# Fitting an antibody to the helices and loop of a MarR regulator

A lone phenylalanine, set in a loop beside helices bearing arginine and lysine, was the only aromatic residue in this binding site. The target was a MarR family winged helix-turn-helix transcriptional regulator from Alphaproteobacteria, and the binder was an antibody Fv.

Target sequence: MAPAGLSVSQFSILSLLQAYQSLKITSLAEMLSMERTTLVRALKPLQAAGWIVAGRADSGRAFDVTLSPSGDAKVAEAIPLWKSAQDAFEREVGQDRAVRIRDEILELNLGG

Starting Fv: VH: QVKLVESGGGVVQPGRSLRLSCEASGFDIEDYHMHWVRQAPGKGLEWVAVIDFLGDDKYYADSVKGRFTISRDNSKNTVFMQMDSLRAEDTAVYYCHRTDPVTDYEETYWGQGTLVTVSS VL: DIQMTQSPSTLSASVGDRVTITCRASQSVEKDLAWYQQKAGKAPKLLIYKASSLQSGVPSRFSGSGSETDFTLTISSLQPDDVATYYCQQYQYYPLTFGQGTKVEIK

Predicted structure:
Amino acid sequence: MAPAGLSVSQFSILSLLQAYQSLKITSLAEMLSMERTTLVRALKPLQAAGWIVAGRADSGRAFDVTLSPSGDAKVAEAIPLWKSAQDAFEREVGQDRAVRIRDEILELNLGG
Amino acid sequence: QVKLVESGGGVVQPGRSLRLSCEASGFDIEDYHMHWVRQAPGKGLEWVAVIDFLGDDKYYADSVKGRFTISRDNSKNTVFMQMDSLRAEDTAVYYCHRTDPVTDYEETYWGQGTLVTVSS
Amino acid sequence: DIQMTQSPSTLSASVGDRVTITCRASQSVEKDLAWYQQKAGKAPKLLIYKASSLQSGVPSRFSGSGSETDFTLTISSLQPDDVATYYCQQYQYYPLTFGQGTKVEIK
């Protein structure tokens, strides 16, 4: 299930870009422990939706990716929906089990 | 098995145009940043242009801005550079190369170069 | 535009010598700095990326250091195969820019 119409990878990418303002693609891959092919595939739809753009015009930074204004709005919309979905999942399976499931998913991404 | 082959160089008079091609094999250019770098005879390296893998984002050195246009055709796995209003100072060997958008410069490959000579 | 200044322009040393080439950026490029080797008639070959990370297949006698504006390429023991011109390149800001190059020769 994809709260706000975002996959886990997409939500994670957009959330990092909101937190850090802009990031190099290499930094995104490192922070998310994401394989190259997976990251490239996740970024192209985000750019096509207009949520991310190359760099900021005033920075001139090479190879940076930033949130567009609509991307910023999408993250603001998505955060409470993702929190609600997480809370509902924890009520259904219990917090200890939900944490173990999340950690196992993160380990797969980190093991990359 | 990764290979880049530049072509389209030659001798032309000032004010004329040339179109360079860079044909790639062993990888899909749509997944990489593709660059042109040039080197005038006996001189150092000068970065010229890039086309970014995300979309149609293109960046140019000030020395060629407005005269050169980088492009690509993913179906032919080929990068192009249209060079208009050529000047003597554009005389150089032109290399294409790729950089990986995720690993940055860690995995970069270069072609053999193609010579452009602009003289009267 | 970020100007990259290499020194020396030409360097002559004996086999086995420690060789040091410097590169200074006109403003901070953090660690977004690469070093290339170019032999006559050939395309450049990447040696170092991220200021200090050695590219796969490059001999361990090559090393890079520095950050922000001041960077160094070191060859711990010069070999005949190292006769080449060396370039630094910053890749943090467009336009990407190279140093003028350092030609390394053997006495």

All structures and outcomes here were computed, with nothing measured at the bench. Numbering ran sequentially along each chain rather than by an antibody scheme.

At the start, that phenylalanine, target F63, lay against heavy-chain H33 and H35 and light-chain L96. Heavy-chain F53, L54 and V102 covered the helical surface, while acidic antibody residues paired with target K24, R36, K44 and R61. Each variant was built on the best design so far, the reference, and compared with it.

## 1. Heavy-chain D100F and D104S, light-chain Y94W

The way I saw it, these swaps were a predicted loss for binding. Heavy-chain D100 had formed a salt bridge with target R36, heavy-chain D104 had touched target T26, and light-chain Y94 had met target G60 and A62. The variant could not be placed reliably, so its contacts were unknown. Removing the acid opposite an arginine was one plausible cost.

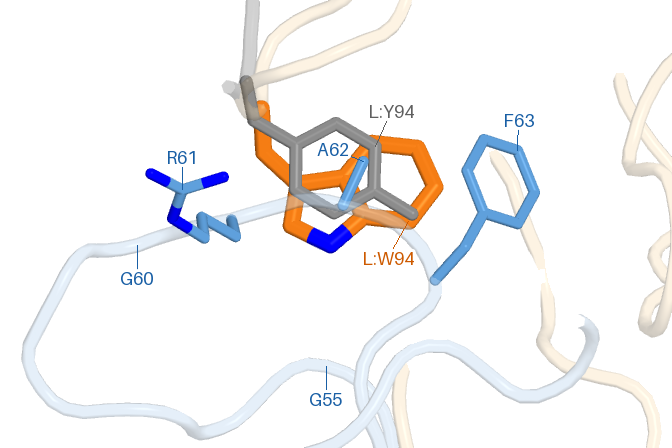
Light-chain Y94W near target G60, A62 and F63, with the old side chain gray, the new one orange and target residues blue. The close-ups each come from a single predicted structure, whose polar contacts are dashed; the description keeps to bonds found in a majority of the models.

## 2. Heavy-chain V102I, light-chain Y91N

Once these swaps were made, the binder was predicted to grip more loosely than the reference. Heavy-chain V102, in CDR-H3, had rested against target I25 and R36, whereas light-chain Y91 had only grazed target A62 and F63. No dependable pose emerged. Isoleucine may have crowded the site, or the tyrosine may have supported the antibody's own loops.

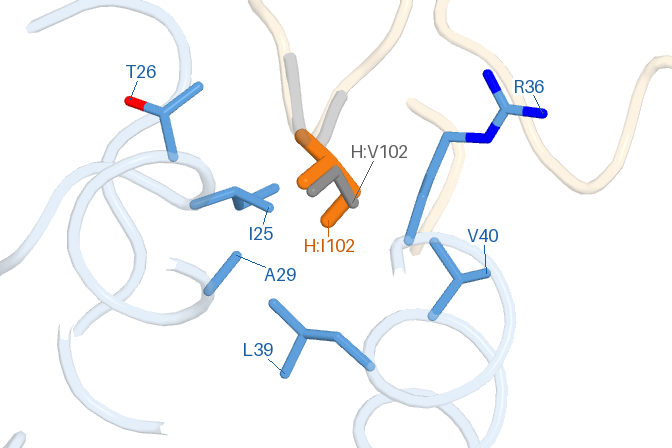
Heavy-chain V102I beside target I25, R36 and L39.

## 3. Heavy-chain Y32F and F53W, light-chain Y91K

With these swaps, recognition of the target was expected to deteriorate sharply. Heavy-chain Y32 had leaned on target R36, and heavy-chain F53 on the hydrophobic patch of target I25, V40 and L43. The new complex was too uncertain to read. I suspected the bulkier tryptophan or the charge introduced near target F63, but could not separate them.

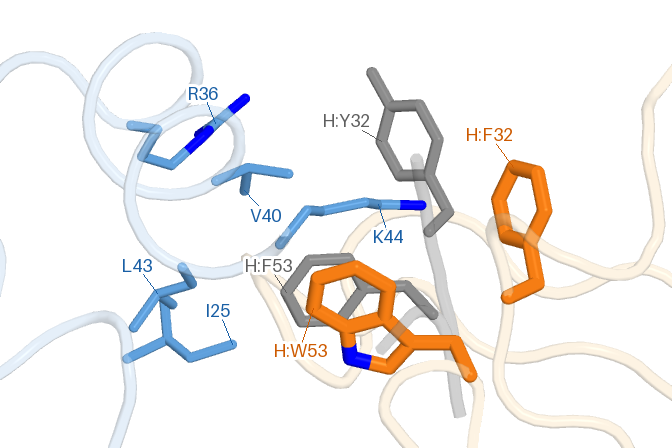
Heavy-chain F53W and Y32F with target I25, R36, V40 and L43.

## 4. Heavy-chain H33Y, light-chain Y93N

To my eye, this pair was a predicted gain for binding. Heavy-chain Y33 kept the histidine's contact with target F63 and also reached target I25. Light-chain N93 gave up packing against target R61 but hydrogen-bonded to the backbone of target S59, a natural job for a small amide beside a loop. Heavy-chain P101 also met target I25, and light-chain Y91 replaced L96 against target F63. Both swaps entered the reference.

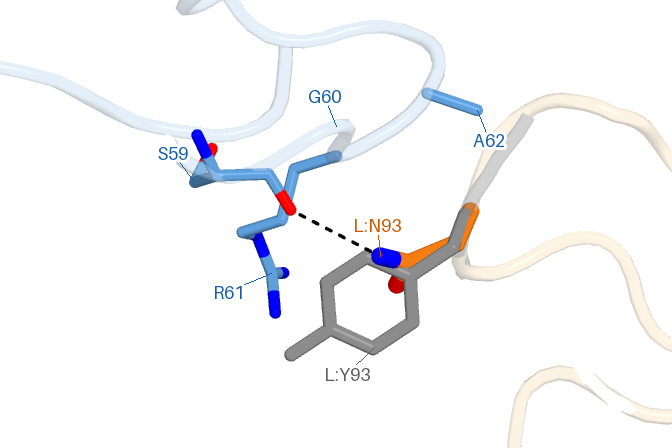
Light-chain Y93N alongside target S59, G60 and R61.

## 5. Heavy-chain D52Y and G55R, light-chain Y94D

After these swaps, the modelled grip was far looser than the reference's. Heavy-chain D52 had touched target A54, heavy-chain G55 had brushed target Q47, and light-chain Y94 had shared a backbone hydrogen bond with target G60. Without a trustworthy pose, I could only guess that the large new side chains disturbed the CDR-H2 turn.

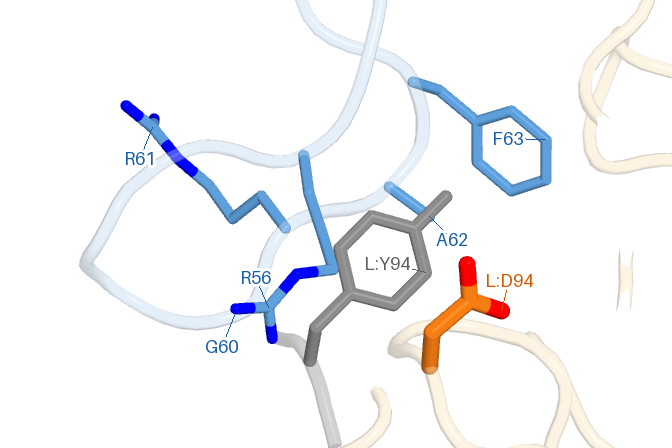
Light-chain Y94D near target G60, R61 and A62.

## 6. Heavy-chain D100S, light-chain D32Y and N93R

With this set in place, predicted recognition deteriorated greatly. Heavy-chain S100 let go of target R36, as did heavy-chain D31 and Y32. Light-chain Y32 lay against target K24 but could not replace the salt bridge. Light-chain R93 retained the bond to target S59 while bringing positive charge close to target R61. Each swap seemed a poorer electrostatic match for this basic surface.

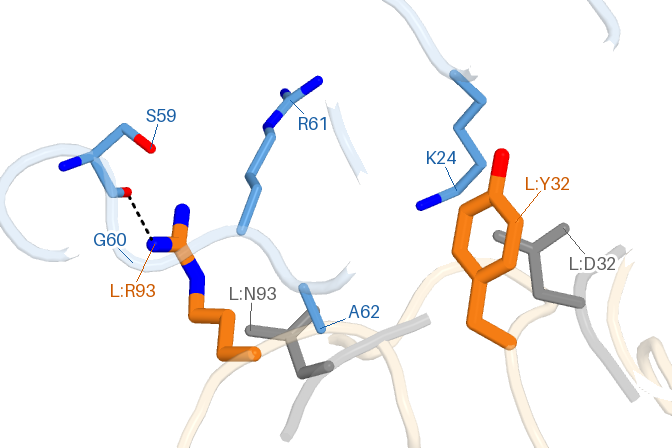
Light-chain N93R and D32Y with target K24, S59 and R61.

## 7. Heavy-chain E30S, D57N and E107D

As I read it, these swaps were a computed gain for binding. Heavy-chain S30 hydrogen-bonded to target K44, which the glutamate had engaged through its backbone. Heavy-chain N57 stayed against target A54, and heavy-chain position 107 made no lasting contact either way. The benefit may have been indirect, since heavy-chain D56 gained a hydrogen bond to target Q47 and heavy-chain D104 a salt bridge to target K24. This variant became the reference.

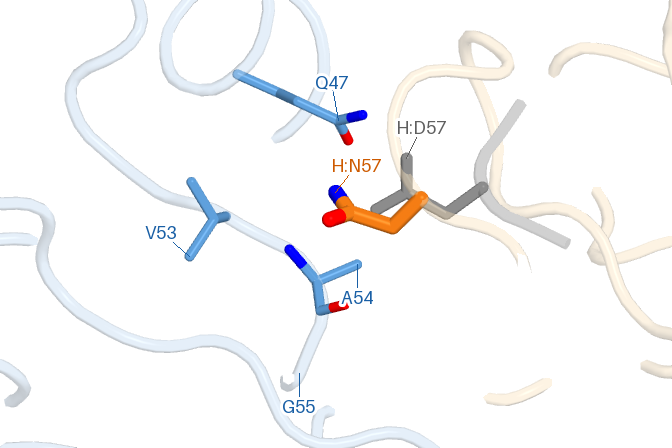
Heavy-chain D57N beside target Q47 and A54.

## 8. Heavy-chain L54Q and V102W, light-chain Y94L

Once these were introduced, the binder was expected to hold the target far more loosely. Heavy-chain L54 had lain along target K44, Q47 and A48, and light-chain Y94 against target A62. Heavy-chain V102 had nestled among target I25, R36 and L39, probably too tight a space for tryptophan, although there was no convincing pose to confirm it.

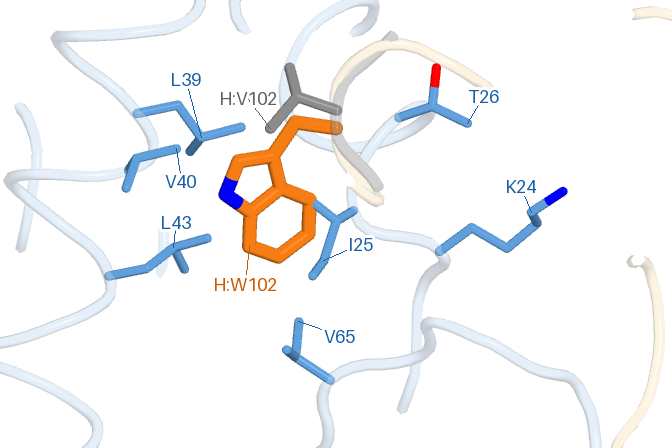
Heavy-chain V102W, laid onto the earlier design's pose, among target I25, T26, L39 and V40.

## 9. Heavy-chain Y33L and L54M

I took this pair as a large predicted loss for binding. Heavy-chain L33 still touched target F63 but no longer I25, and heavy-chain M54 kept target K44 and Q47 but dropped A48. CDR-H3 also lost interactions with target K24, T26 and L39. Both replacements were hydrophobic, which suggested that shape mattered as well as greasiness.

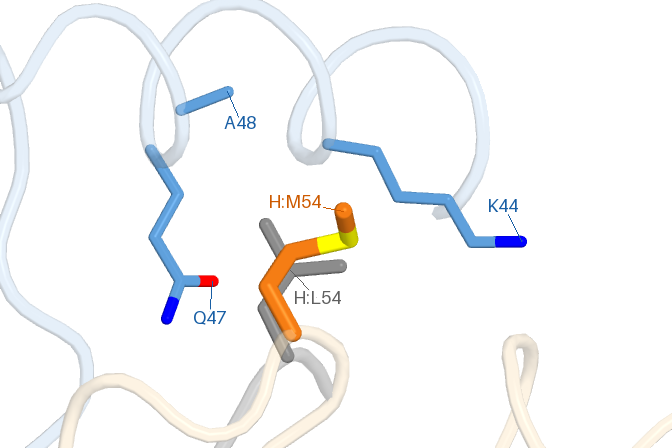
Heavy-chain L54M against target K44, Q47 and A48.

## 10. Heavy-chain V102Q, light-chain Y91L and Q92E

Given these swaps, recognition was predicted to fall off steeply. Heavy-chain Q102 touched target R36 and V40 but lost the valine's hold on target I25, T26 and L39. Light-chain L91 hardly reached target F63, which heavy-chain H35 also released. Light-chain E92 added salt bridges to target K24 and R61, apparently too little to offset the lost packing.

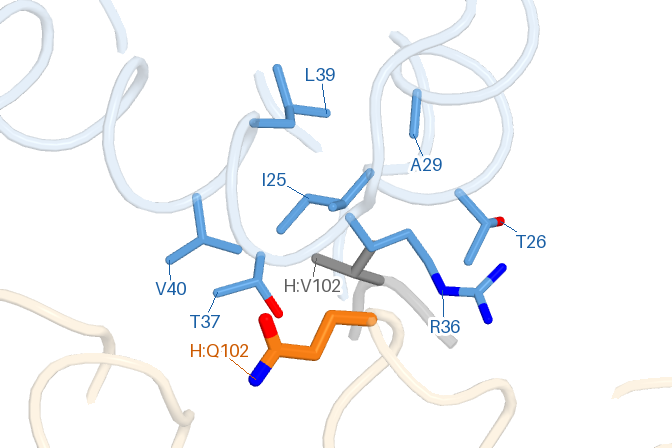
Heavy-chain V102Q with target I25, R36, L39 and V40.

## 11. Heavy-chain F53V, Y59H and D100Y

In my reading, this trio was a severe computed loss for binding. Heavy-chain F53 had covered target I25, V40 and K44, heavy-chain Y59 had bonded to the backbone of target A54 and R56, and heavy-chain D100 had paired with target R36. The variant's placement was unresolved, but shorter side chains and a missing charge could have weakened all these regions.

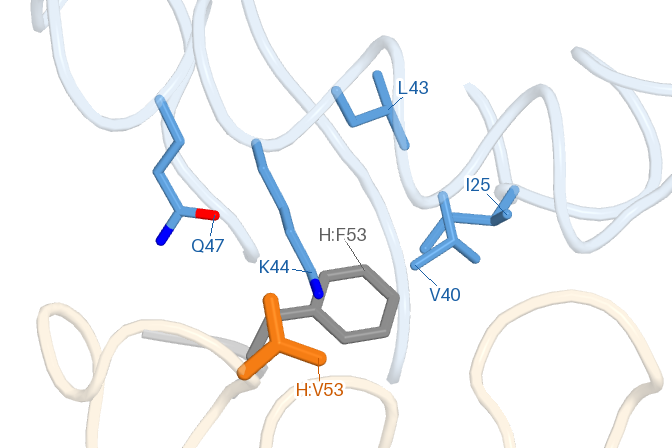
Heavy-chain F53V near target I25, V40 and K44.

## 12. Heavy-chain Y59D and D100F

Once both swaps were made, the predicted grip was looser than the reference's. Heavy-chain D59 lost the tyrosine's contacts along target A54 to R56. Heavy-chain F100 settled against target R36 and V40 without a salt bridge, and heavy-chain D31 and Y32 released that arginine, as in variant 6. The recurrence suggested that heavy-chain D100 helped position it for its neighbours.

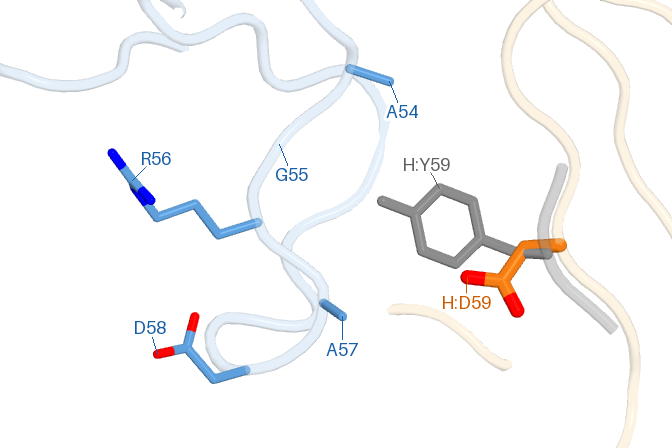
Heavy-chain Y59D beside target A54, G55 and R56.

## 13. Heavy-chain D104G, light-chain Q92E and Y94V

The way I saw it, these swaps were a modelled gain for binding. Light-chain E92 traded a backbone bond with target A62 for salt bridges to target K24 and R61, while light-chain V94 preserved the backbone bond to target G60. Heavy-chain G104 surrendered its bridge to target K24, but light-chain E30 picked one up.

Heavy-chain N57 also bonded to the backbone of target A54, though some packing on target I25 and F63 disappeared. Better charge pairing was a reasonable explanation, but light-chain Q92E had also appeared in variant 10 and could not be credited alone. All three swaps were carried forward.

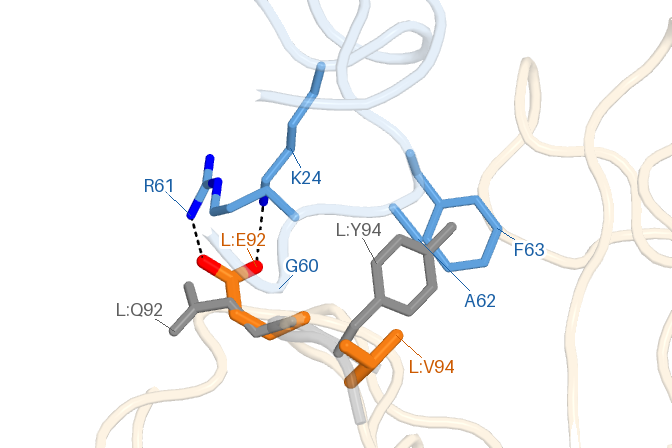
Light-chain Y94V and Q92E with target K24, G60 and R61.

## 14. Heavy-chain Y33H, light-chain N93Y and V94M

With these swaps made, recognition was expected to worsen greatly. Heavy-chain H33 still met target F63. Light-chain Y93 offered only packing where the asparagine had bonded to the backbone of target G60 and R61, and light-chain M94 exchanged its bond with target G60 for contact with target A62 and F63. Packing seemed a poor substitute for hydrogen bonds along this loop.

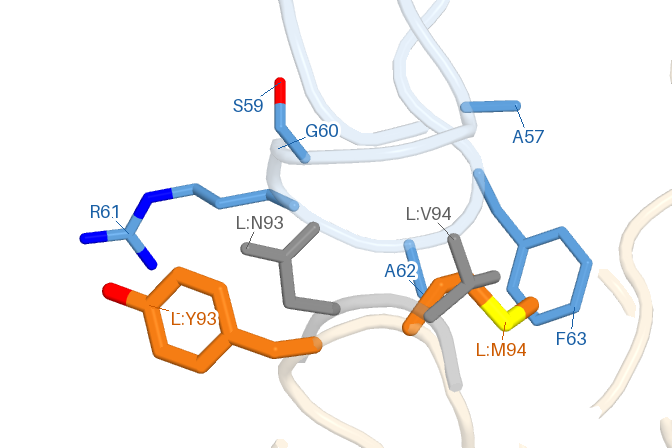
Light-chain N93Y and V94M along target G60, R61, A62 and F63.

## 15. Heavy-chain Y33K, light-chain D32N

To me, this pair was a major predicted loss for binding. Heavy-chain K33 remained against target F63, perhaps at the price of partly burying a charge. Light-chain N32 only skimmed target K24, with which the aspartate had formed a salt bridge. Heavy-chain D52 also lost target Q47 and A54, so the disturbance extended beyond the swapped positions.

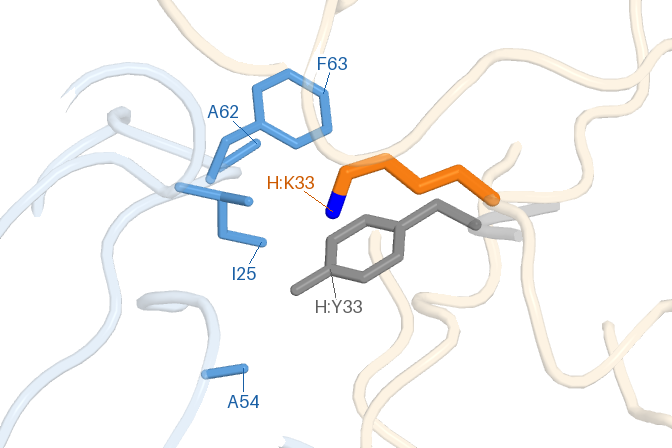
Heavy-chain Y33K near target I25 and F63.

## 16. Heavy-chain S30E, light-chain D32E and N93Y

Once these swaps were in, the binder was predicted to grip far less tightly than the reference. Heavy-chain E30 returned to a backbone bond with target K44. Light-chain E32 kept its charge yet lost the bridge to target K24, suggesting that side-chain length mattered there. Light-chain Y93 again forfeited the hydrogen bonds to the target loop.

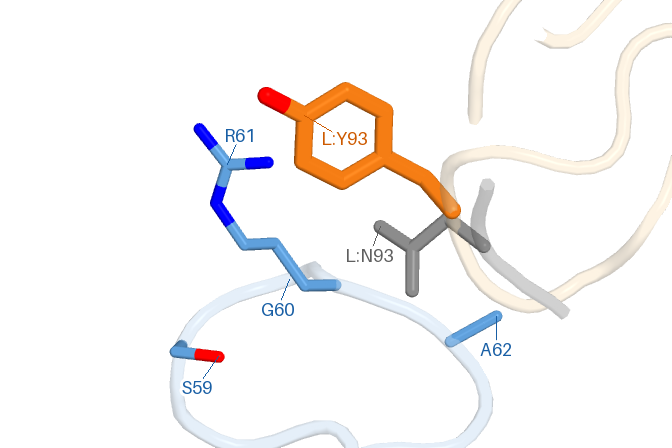
Light-chain N93Y beside target S59, G60 and R61.

## The resulting design and what the target wanted

The best design was variant 13, predicted to bind far better than the start and modelled with a confident interface. It carried heavy-chain E30S, H33Y, D57N, D104G and E107D, with light-chain Q92E, Y93N and Y94V.

Final Fv: VH: QVKLVESGGGVVQPGRSLRLSCEASGFDISDYYMHWVRQAPGKGLEWVAVIDFLGDNKYYADSVKGRFTISRDNSKNTVFMQMDSLRAEDTAVYYCHRTDPVTGYEDTYWGQGTLVTVSS VL: DIQMTQSPSTLSASVGDRVTITCRASQSVEKDLAWYQQKAGKAPKLLIYKASSLQSGVPSRFSGSGSETDFTLTISSLQPDDVATYYCQQYENVPLTFGQGTKVEIK

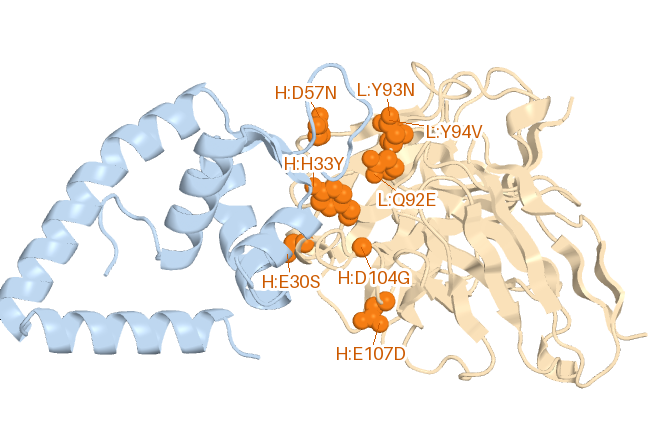
The whole final complex, with the target pale blue, the binder pale orange and side chains that differ from the start as orange spheres.

Because swaps always came in groups, the lessons for single positions remained inferences. The predictions favored well-placed acids opposite the target's basic residues: heavy-chain D100 at target R36, heavy-chain D31 at target K44, and light-chain E30, D32 and E92 around target K24, with the last also reaching target R61. Placement seemed to count for more than net charge, since several other acids were shed along the way.

On the helices, the predictions favored hydrophobic side chains of the existing shapes, namely heavy-chain F53, L54 and the compact V102. Target F63 was best served by heavy-chain Y33, together with heavy-chain P101 and Y105 and light-chain L96. Exposed target backbone suited small amides at light-chain 93 and heavy-chain 57, with light-chain V94 contributing a main-chain bond.

They disfavored variants that replaced heavy-chain D100 or light-chain D32, enlarged heavy-chain V102, restored tyrosine at light-chain 93, or brought new lysines or arginines toward this already basic site.